The starting design was an 89-residue helical minibinder directed at BrxF, a P-loop-containing protein of the BREX-3 system from Thermoanaerobacterium.

Target sequence: MLLCENIRDALAILSNEYHKLIIVLTQLDDKAEAVEKISNKYAYDVLNVNLRLSEKLISVPISERWIYVDEYFKKLLNDYKTDVIVLNNIEILFEPHLKVDPLRLLKSVSRYRKIIAIWTGNYTDGVLTYAEPSHPEYRRYKNDDLDFIMVCSNCI

Starting binder: MTQDEMIKEIKEILRELAAKSPDVKDEFLNFMLKLVEKIVKILYDKAKSKDKLYEDVLEFMARTLVRNGDGFGEDDIEDYENLMKKYLN

A model of the two together, with the target as the first chain:
Amino acid sequence: MLLCENIRDALAILSNEYHKLIIVLTQLDDKAEAVEKISNKYAYDVLNVNLRLSEKLISVPISERWIYVDEYFKKLLNDYKTDVIVLNNIEILFEPHLKVDPLRLLKSVSRYRKIIAIWTGNYTDGVLTYAEPSHPEYRRYKNDDLDFIMVCSNCI
Amino acid sequence: MTQDEMIKEIKEILRELAAKSPDVKDEFLNFMLKLVEKIVKILYDKAKSKDKLYEDVLEFMARTLVRNGDGFGEDDIEDYENLMKKYLN
């Protein structure tokens, strides 16, 4: 994992990465400001994943959504045309009934598309987390999982 | 977009989404439609950007409707509290 001091440096090296993924690590209270700063400085499309994936999944019975989430997420990305796409509000990807590994999905799509993903979570002692350990949506990633660029939201 | 227009547009979208869903119950949709009105009436004058409020409320409502077909869970209550805190701080 490569921790960059700011988004500008991360973007400068992004094309050279196997996974063309920048994780912007933020807290819930700071997320809106982080997205706004990126939006104002760069002309990148922002995909509201919670909203747009919900619109796609609602026609699928709840018990069957896990079959389609990967495909529908990838189709959504095709609607956004900028060189880099910003993925905001990705919390829906962590829902257990969708049976998808959110980071693995993000890494998969970032092989061929430059992605900035806004991640509300923590990075402590080499471990990236989402949610709290007691929560069903809790995820932790370490070591080989972390082969992407990370930027802290206070460094945007 | 005025307060009344925002409520009307979000309600219309929720009705369209619910019509597509095999899981959303009519009584839950009716609850959600009333909730849209309550949320927008509380937050509209507090929001600096009406476009951002529209998207935030629509996102909350759409995700809640999709996640559950028949009622609120603990995650929906948490999302509601976070939405209200965002504008009422």
């Amino acid at each position: 994992m490569l921790l960059c001091e700011n988004i500008r440096d991360a973007l400068a090296i992004l094309s050279n990465e196997y996974h063309k993924l920048i994780i912007v690590l933020t807290q819930l209270d700071d997320k809106a400001e982080a997205v706004e700063k990126i939006s104002n400085k760069y002309a990148y499309d922002v995909l509201n994943v919670n909203l747009r994936l919900s619109e796609k999944l609602i026609s699928v019975p709840i018990s069957e959504r896990w079959i389609y989430v990967d495909e529908y997420f990838k189709k959504l990305l095709n609607d956004y045309k900028t060189d880099v796409i910003v993925l905001n509000n990705i919390e829906i990807l962590f829902e257990p009934h969708l049976k998808v590994d959110p980071l693995r999905l993000l890494k998969s799509v970032s092989r061929y598309r430059k992605i900035i993903a806004i991640w509300t979570g923590n990075y402590t002692d080499g471990v990236l987390t989402y949610a709290e350990p007691s929560h069903p949506e809790y995820r932790r990633y370490k070591n080989d999982d972390l082969d992407f660029i990370m930027v802290c939201s206070n460094c945007i | 977009m005025t307060q009344d227009e925002m409520i009307k547009e979000i309600k219309e979208i929720l009705r369209e989404l619910a019509a597509k869903s095999p899981d959303v119950k009519d009584e839950f949709l009716n609850f959600m439609l009333k909730l849209v009105e309550k949320i927008v009436k509380i937050l509209y004058d507090k929001a600096k950007s009406k476009d951002k409020l529209y998207e935030d409320v629509l996102e909350f409502m759409a995700r809640t409707l999709v996640r559950n077909g028949d009622g609120f869970g603990e995650d929906d209550i948490e999302d509601y509290e976070n939405l209200m805190k965002k504008y009422l701080n």

The binder's third helix lay at the centre of the interface, with Glu59 among the target's asparagines and Arg63 and Arg67 forming salt bridges to target Glu95. Binder Leu17, Ser21, Leu65 and Val66 gathered around target Ile58, while binder Pro22 and Asp23 lay along target residues 59–62.

All structures and effects described here were computed by structure prediction, and binding was never measured. Each mutant carried substitutions in the binder and was compared with the parent, the best design at that point.

## Leu17→Met

Leu17→Met, in the first helix, was predicted to boost binding, and this mutant became the parent. Methionine rested against target Glu55 and Ile58 just as leucine had, so the contacts did not explain the gain.

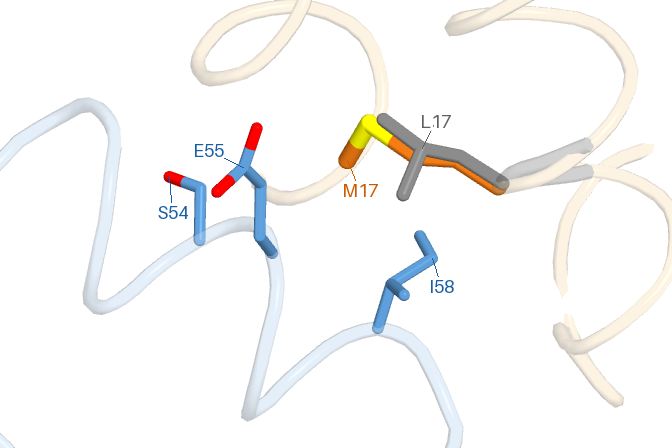
Leu17→Met beside target Ser54, Glu55 and Ile58, with the old side chain gray, the new one orange and target residues blue. The close-ups each come from a single predicted structure, whose polar contacts are dashed; the text counts only contacts that most of the models share.

## Met17→Leu and Lys34→Asp

With Met17→Leu and Lys34→Asp, computed binding went up, and both were carried forward. Leu17 kept the same partners, and position 34, in the second helix, had no stable contact before or after. Elsewhere, binder Lys52 gained a salt bridge to target Glu36, and binder Leu65 regained target Ile58. Only Asp34 now differed from the start, suggesting that it helped indirectly.

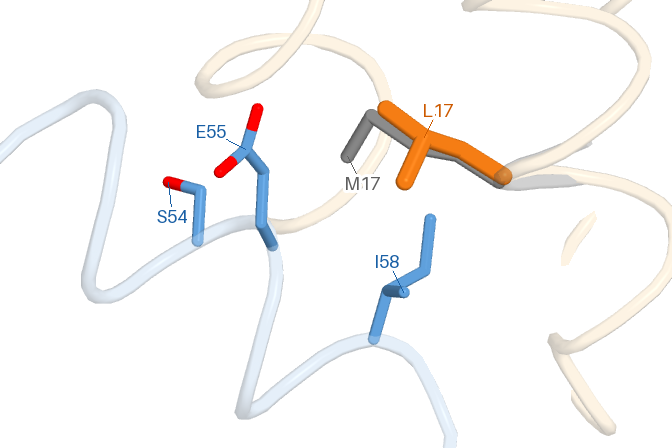
Met17→Leu beside target Ser54, Glu55 and Ile58.

## Lys52→Asn and Asn82→Ile

Lys52→Asn with Asn82→Ile was predicted to be neutral and was not kept. Removing the charge at position 52 broke the salt bridge to target Glu36, while isoleucine in the fourth helix touched target Leu28 as asparagine had.

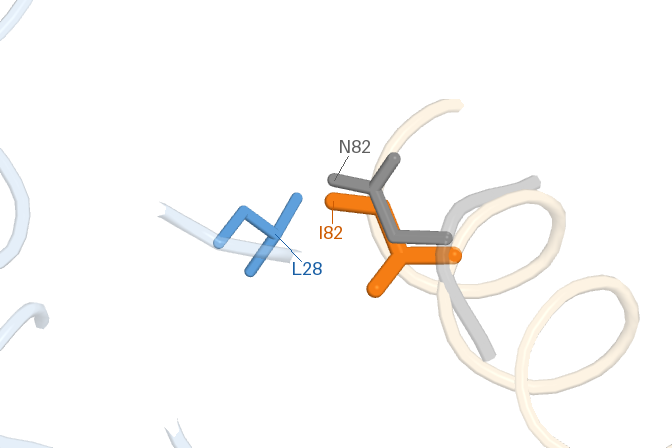
Asn82→Ile beside target Leu28.

## Asp23→Met and Asp75→His

Together, Asp23→Met and Asp75→His were expected to reduce affinity sharply. Met23 still lay against target Ile62 but lost aspartate's hydrogen bond to its backbone, and neighbouring Pro22 lost target Val60. In the fourth helix, His75 hydrogen-bonded to target Glu137 instead of His135. A loosened binder loop was a plausible cause, although neither substitution was tested alone.

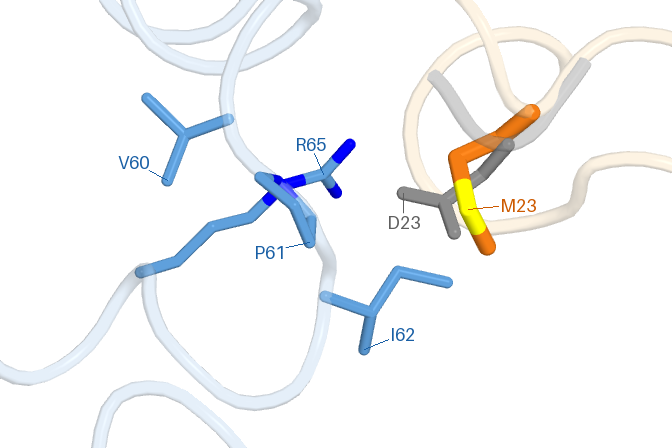
Asp23→Met with target Val60, Pro61, Ile62 and Arg65.

## Glu59→Ala and Arg63→Asn

The mutant carrying Glu59→Ala and Arg63→Asn was far inferior by the score. Glutamate had hydrogen-bonded to target Asn48, Asn50 and Asn89, whereas alanine bonded only to Asn50, through the backbone. Asn63 replaced the salt bridge to target Glu95 with a hydrogen bond. New contacts nearby on the third helix apparently could not compensate for the thinner polar network.

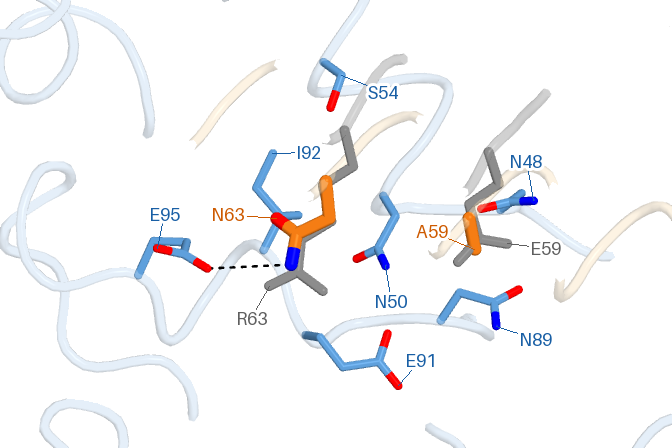
Glu59→Ala and Arg63→Asn facing target Asn48, Asn50, Asn89, Glu91 and Glu95.

## Asp75→Leu and Glu78→Gln

Asp75→Leu and Glu78→Gln left computed binding essentially unchanged, and the parent stood. Leu75 traded a hydrogen bond to target His135 for packing against His135 and Pro136. Gln78 formed its own bond to that histidine, which glutamate had only grazed, perhaps balancing the exchange.

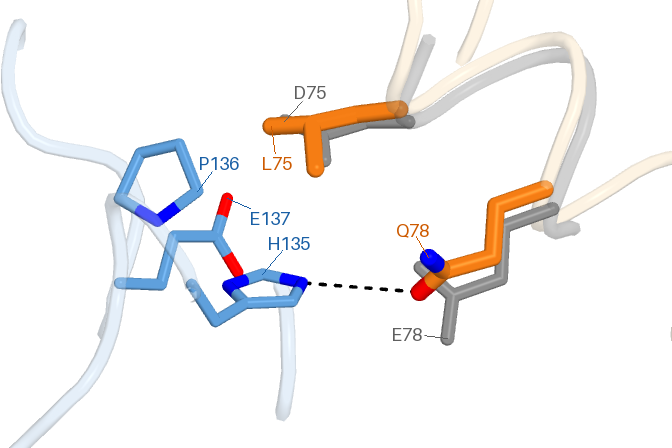
Asp75→Leu and Glu78→Gln near target His135, Pro136 and Glu137.

## Val66→Glu

Val66→Glu was predicted to be strongly deleterious. Valine had nestled against target Ser54 and Ile58, with a backbone hydrogen bond to target Arg65. The mutant could not be placed reliably, so its contacts were unknown, but burying a carboxylate in this partly nonpolar site was probably costly.

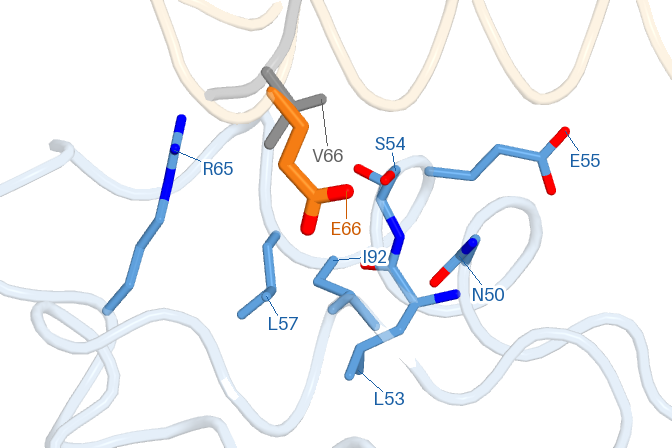
Val66→Glu laid onto the parent's pose, near target Ser54, Leu57, Arg65 and Ile92.

## Glu78→Asp

Glu78→Asp was expected to have little effect on affinity and was set aside. The shorter acid gave up only a marginal contact with target His135, consistent with a peripheral role.

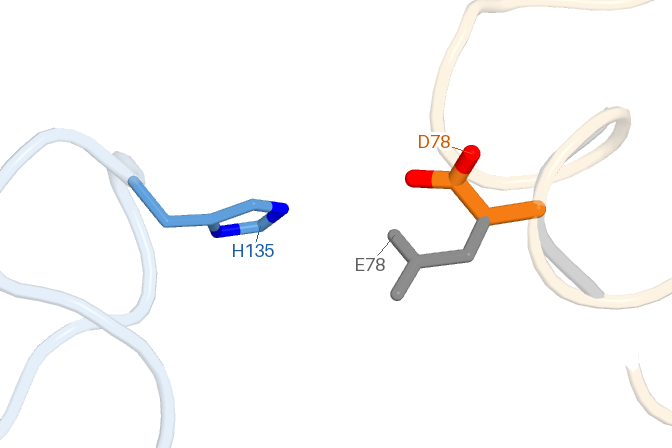
Glu78→Asp near target His135.

## Glu59→Asn

After Glu59→Asn, computed binding went down steeply. Asparagine kept the hydrogen bond to target Asn50 but lost those to Asn48 and Asn89, along with packing against target Leu51. Being shorter and uncharged, it seemed unable to span the asparagine cluster as glutamate had.

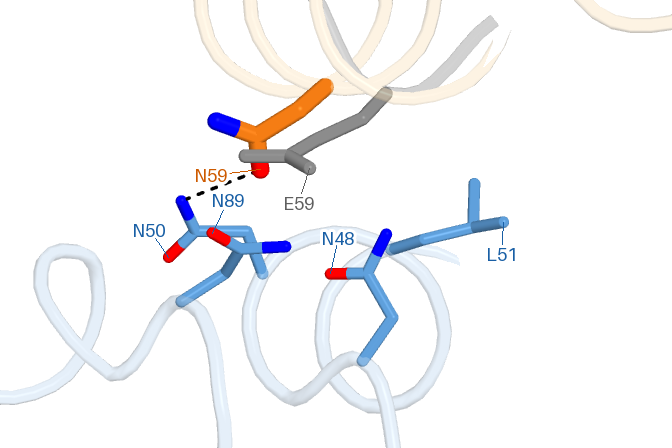
Glu59→Asn among target Asn48, Asn50, Leu51 and Asn89.

## Ser21→Ile

The loop substitution Ser21→Ile was predicted to diminish binding greatly. Isoleucine still met target Ile58, but binder Pro22 lost target Ser59 and Val60, and binder Leu17 lost target Glu55. Although binder Lys20 now reached target Ser59, the branched side chain probably crowded the loop out of position.

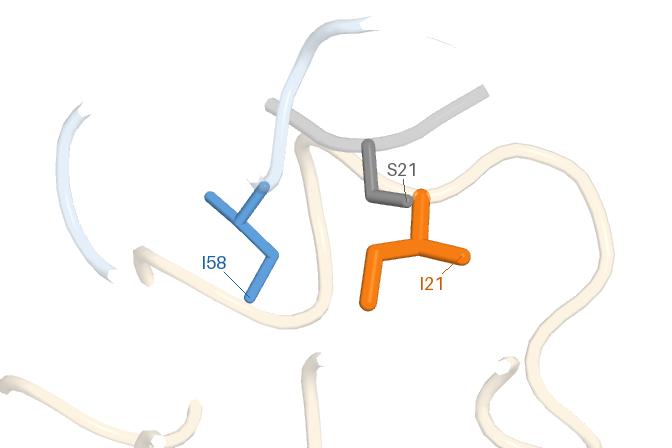
Ser21→Ile beside target Ile58.

## Glu59→Gln and Arg63→His

Combining Glu59→Gln with Arg63→His was expected to reduce affinity severely. Of glutamate's contacts, glutamine retained only the hydrogen bond to target Asn50. His63 reached target Ile92 but exchanged the salt bridge to target Glu95 for a hydrogen bond. Either change could have contributed.

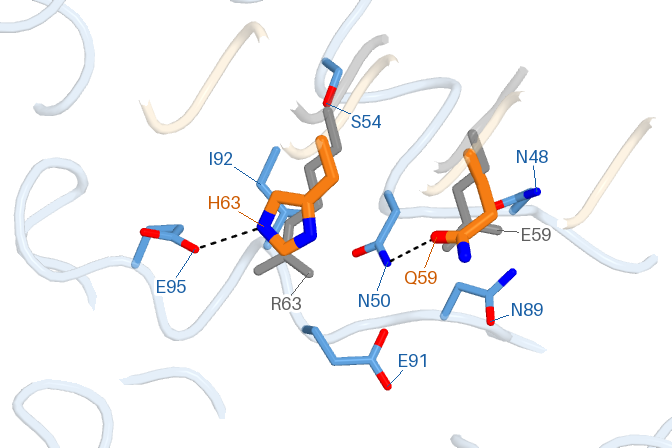
Glu59→Gln and Arg63→His facing target Asn48, Asn50, Asn89, Ile92 and Glu95.

## Arg63→Tyr and Gly69→Pro

Arg63→Tyr with Gly69→Pro was predicted to be beneficial, giving a new parent. Tyrosine gave up the salt bridge but stayed against target Asn50 and Glu91, added packing against target Ile92 and Glu95, and hydrogen-bonded to Glu95 and the Ile92 backbone. Pro69 settled against target Ile62, which glycine had scarcely reached, and binder Ser21 gained a hydrogen bond to the backbone of target Ile58. The broad aromatic ring and a stiffer loop may both have helped, but their effects were not separated.

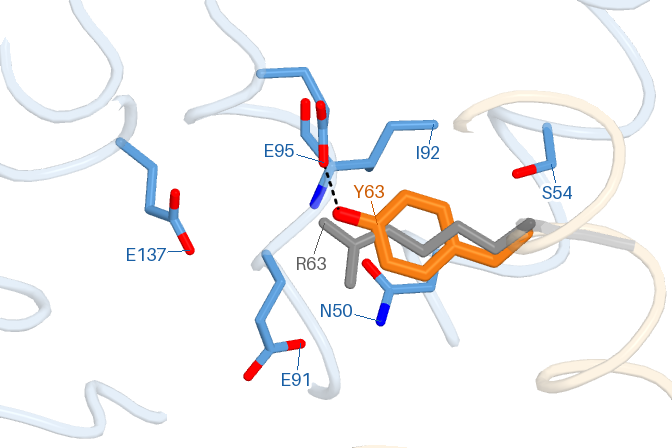
Arg63→Tyr with target Asn50, Glu91, Ile92 and Glu95.

## Glu9→Lys

The charge reversal Glu9→Lys was level with the parent by the score and was not adopted. Neither side chain made lasting contact with the target from this first-helix position.

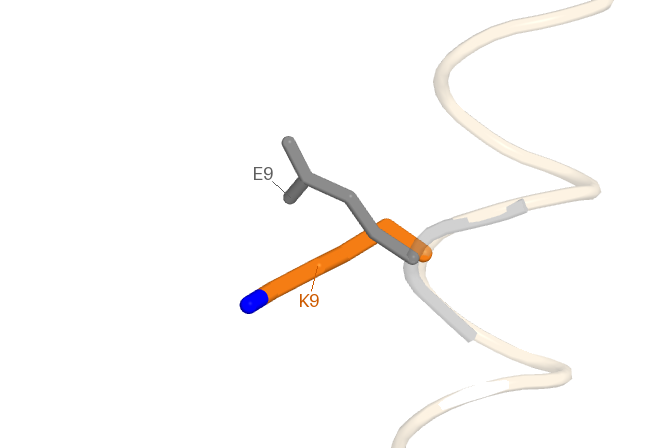
Glu9→Lys, with no target residue close enough to draw.

## Glu59→Gln and Val66→Ile

With Glu59→Gln and Val66→Ile, computed binding held steady, and the parent was retained. Glutamine lost the hydrogen bonds to target Asn48 and Asn89 but this time remained packed against target Asn48, Asn50 and Leu51. Ile66 kept valine's contacts and added target Leu57. That extra packing, or the presence of binder Tyr63, may have offset the missing bonds.

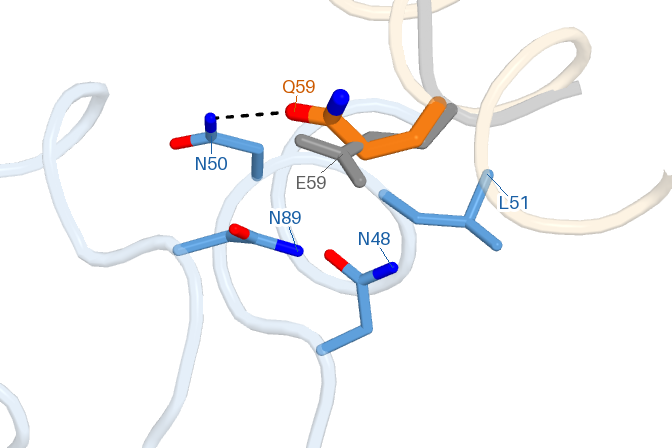
Glu59→Gln among target Asn48, Asn50, Leu51 and Asn89.

## Lys20→Gln

Lys20→Gln, in the first helix, was predicted to be neutral and was not kept. Both side chains leaned on target Ser59, suggesting that this contact needed no positive charge.

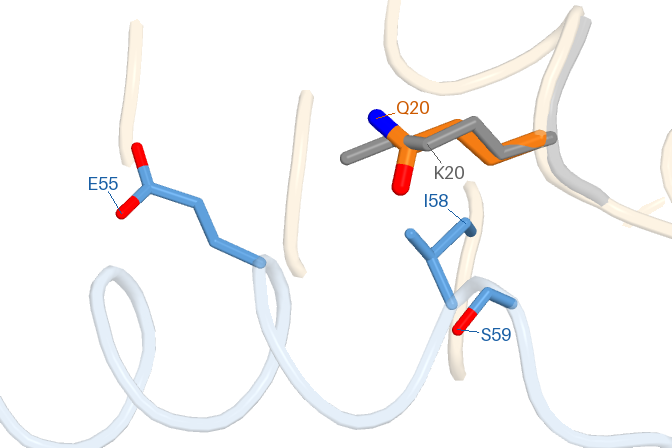
Lys20→Gln near target Glu55, Ile58 and Ser59.

## Leu65→Val

Leu65→Val was expected to leave affinity about the same, so leucine stayed. The smaller valine only brushed target Ile58, and binder Ser21 lost its hydrogen bond to that residue's backbone. Neither interaction appeared essential in this parent.

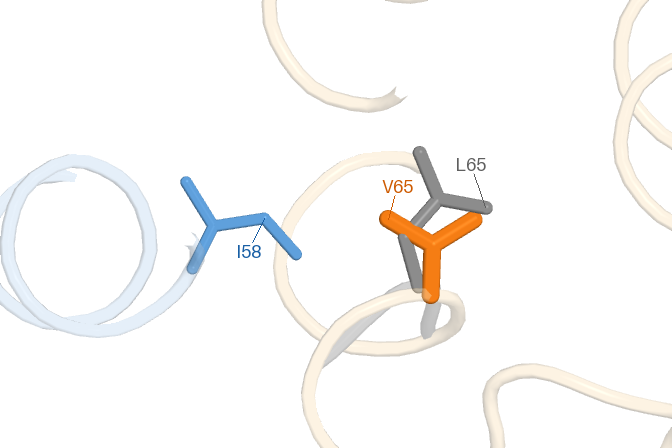
Leu65→Val beside target Ile58.

## Arg67→Tyr and Asn82→Val

Arg67→Tyr with Asn82→Val was predicted to diminish binding greatly. Tyr67 stayed against target Glu95 and added a hydrogen bond, while Val82 made fuller contact with target Leu28. Binder Ser21 lost its hydrogen bond, as it also had in neutral mutants, so the contacts did not explain the decline. Removing a positive charge beside target Glu95 was one possible cause.

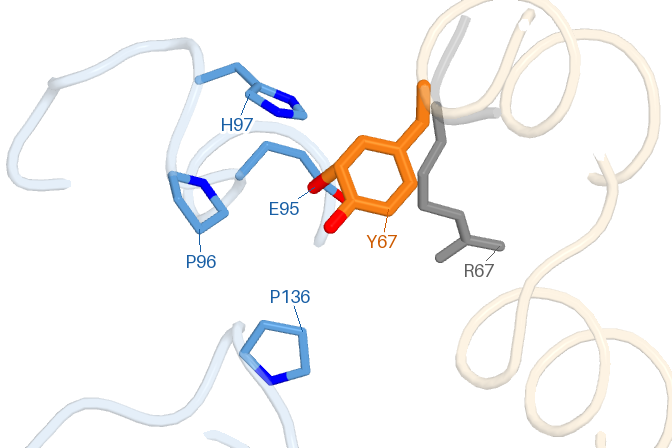
Arg67→Tyr with target Glu95, Pro96, His97 and Pro136.

## Pro69→Phe and Asn82→Ile

The mutant with Pro69→Phe and Asn82→Ile was comparable by the score and did not replace the parent. Phenylalanine preserved the contact with target Ile62, and Ile82 sat more fully against target Leu28. Binder Val66 also reached target Leu57, and the added packing may have balanced hydrogen bonds lost by binder Ser21 and Glu59.

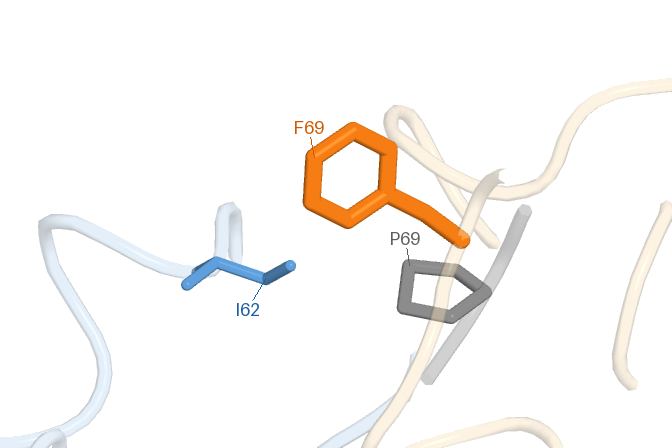
Pro69→Phe beside target Ile62.

## What the predictions favored

The best design carried Lys34→Asp, Arg63→Tyr and Gly69→Pro. It was far superior to the start by the score, and its interface was predicted with confidence.

Final binder: MTQDEMIKEIKEILRELAAKSPDVKDEFLNFMLDLVEKIVKILYDKAKSKDKLYEDVLEFMAYTLVRNPDGFGEDDIEDYENLMKKYLN

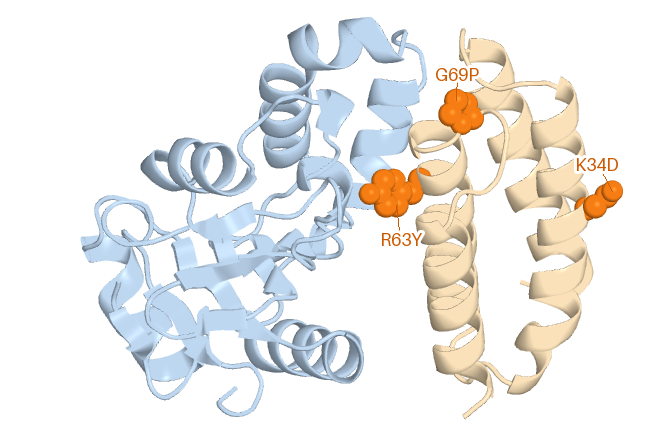
The final complex, with the target pale blue, the binder pale orange and side chains differing from the start as orange spheres.

The predictions favored an interface carried by the binder's third helix. Position 59 suited a long polar side chain, most reliably glutamate, reaching target Asn48, Asn50 and Asn89. Position 66 suited a branched hydrophobic residue beside target Ser54 and Ile58. Tyr63, against target Ile92 and Glu95, was favored together with Pro69 against target Ile62, while Asp34 appeared to help from outside the interface.

In the binder's first loop, the predictions favored a small residue at 21. Keeping Asp23 for the backbone of target Ile62 and Arg67 beside target Glu95 also seemed prudent, although that evidence came from paired substitutions. Binder positions 9, 20, 65 and 78 tolerated the changes tried. The clearest things to avoid were a shortened side chain at 59, an acid at 66 and added bulk at 21.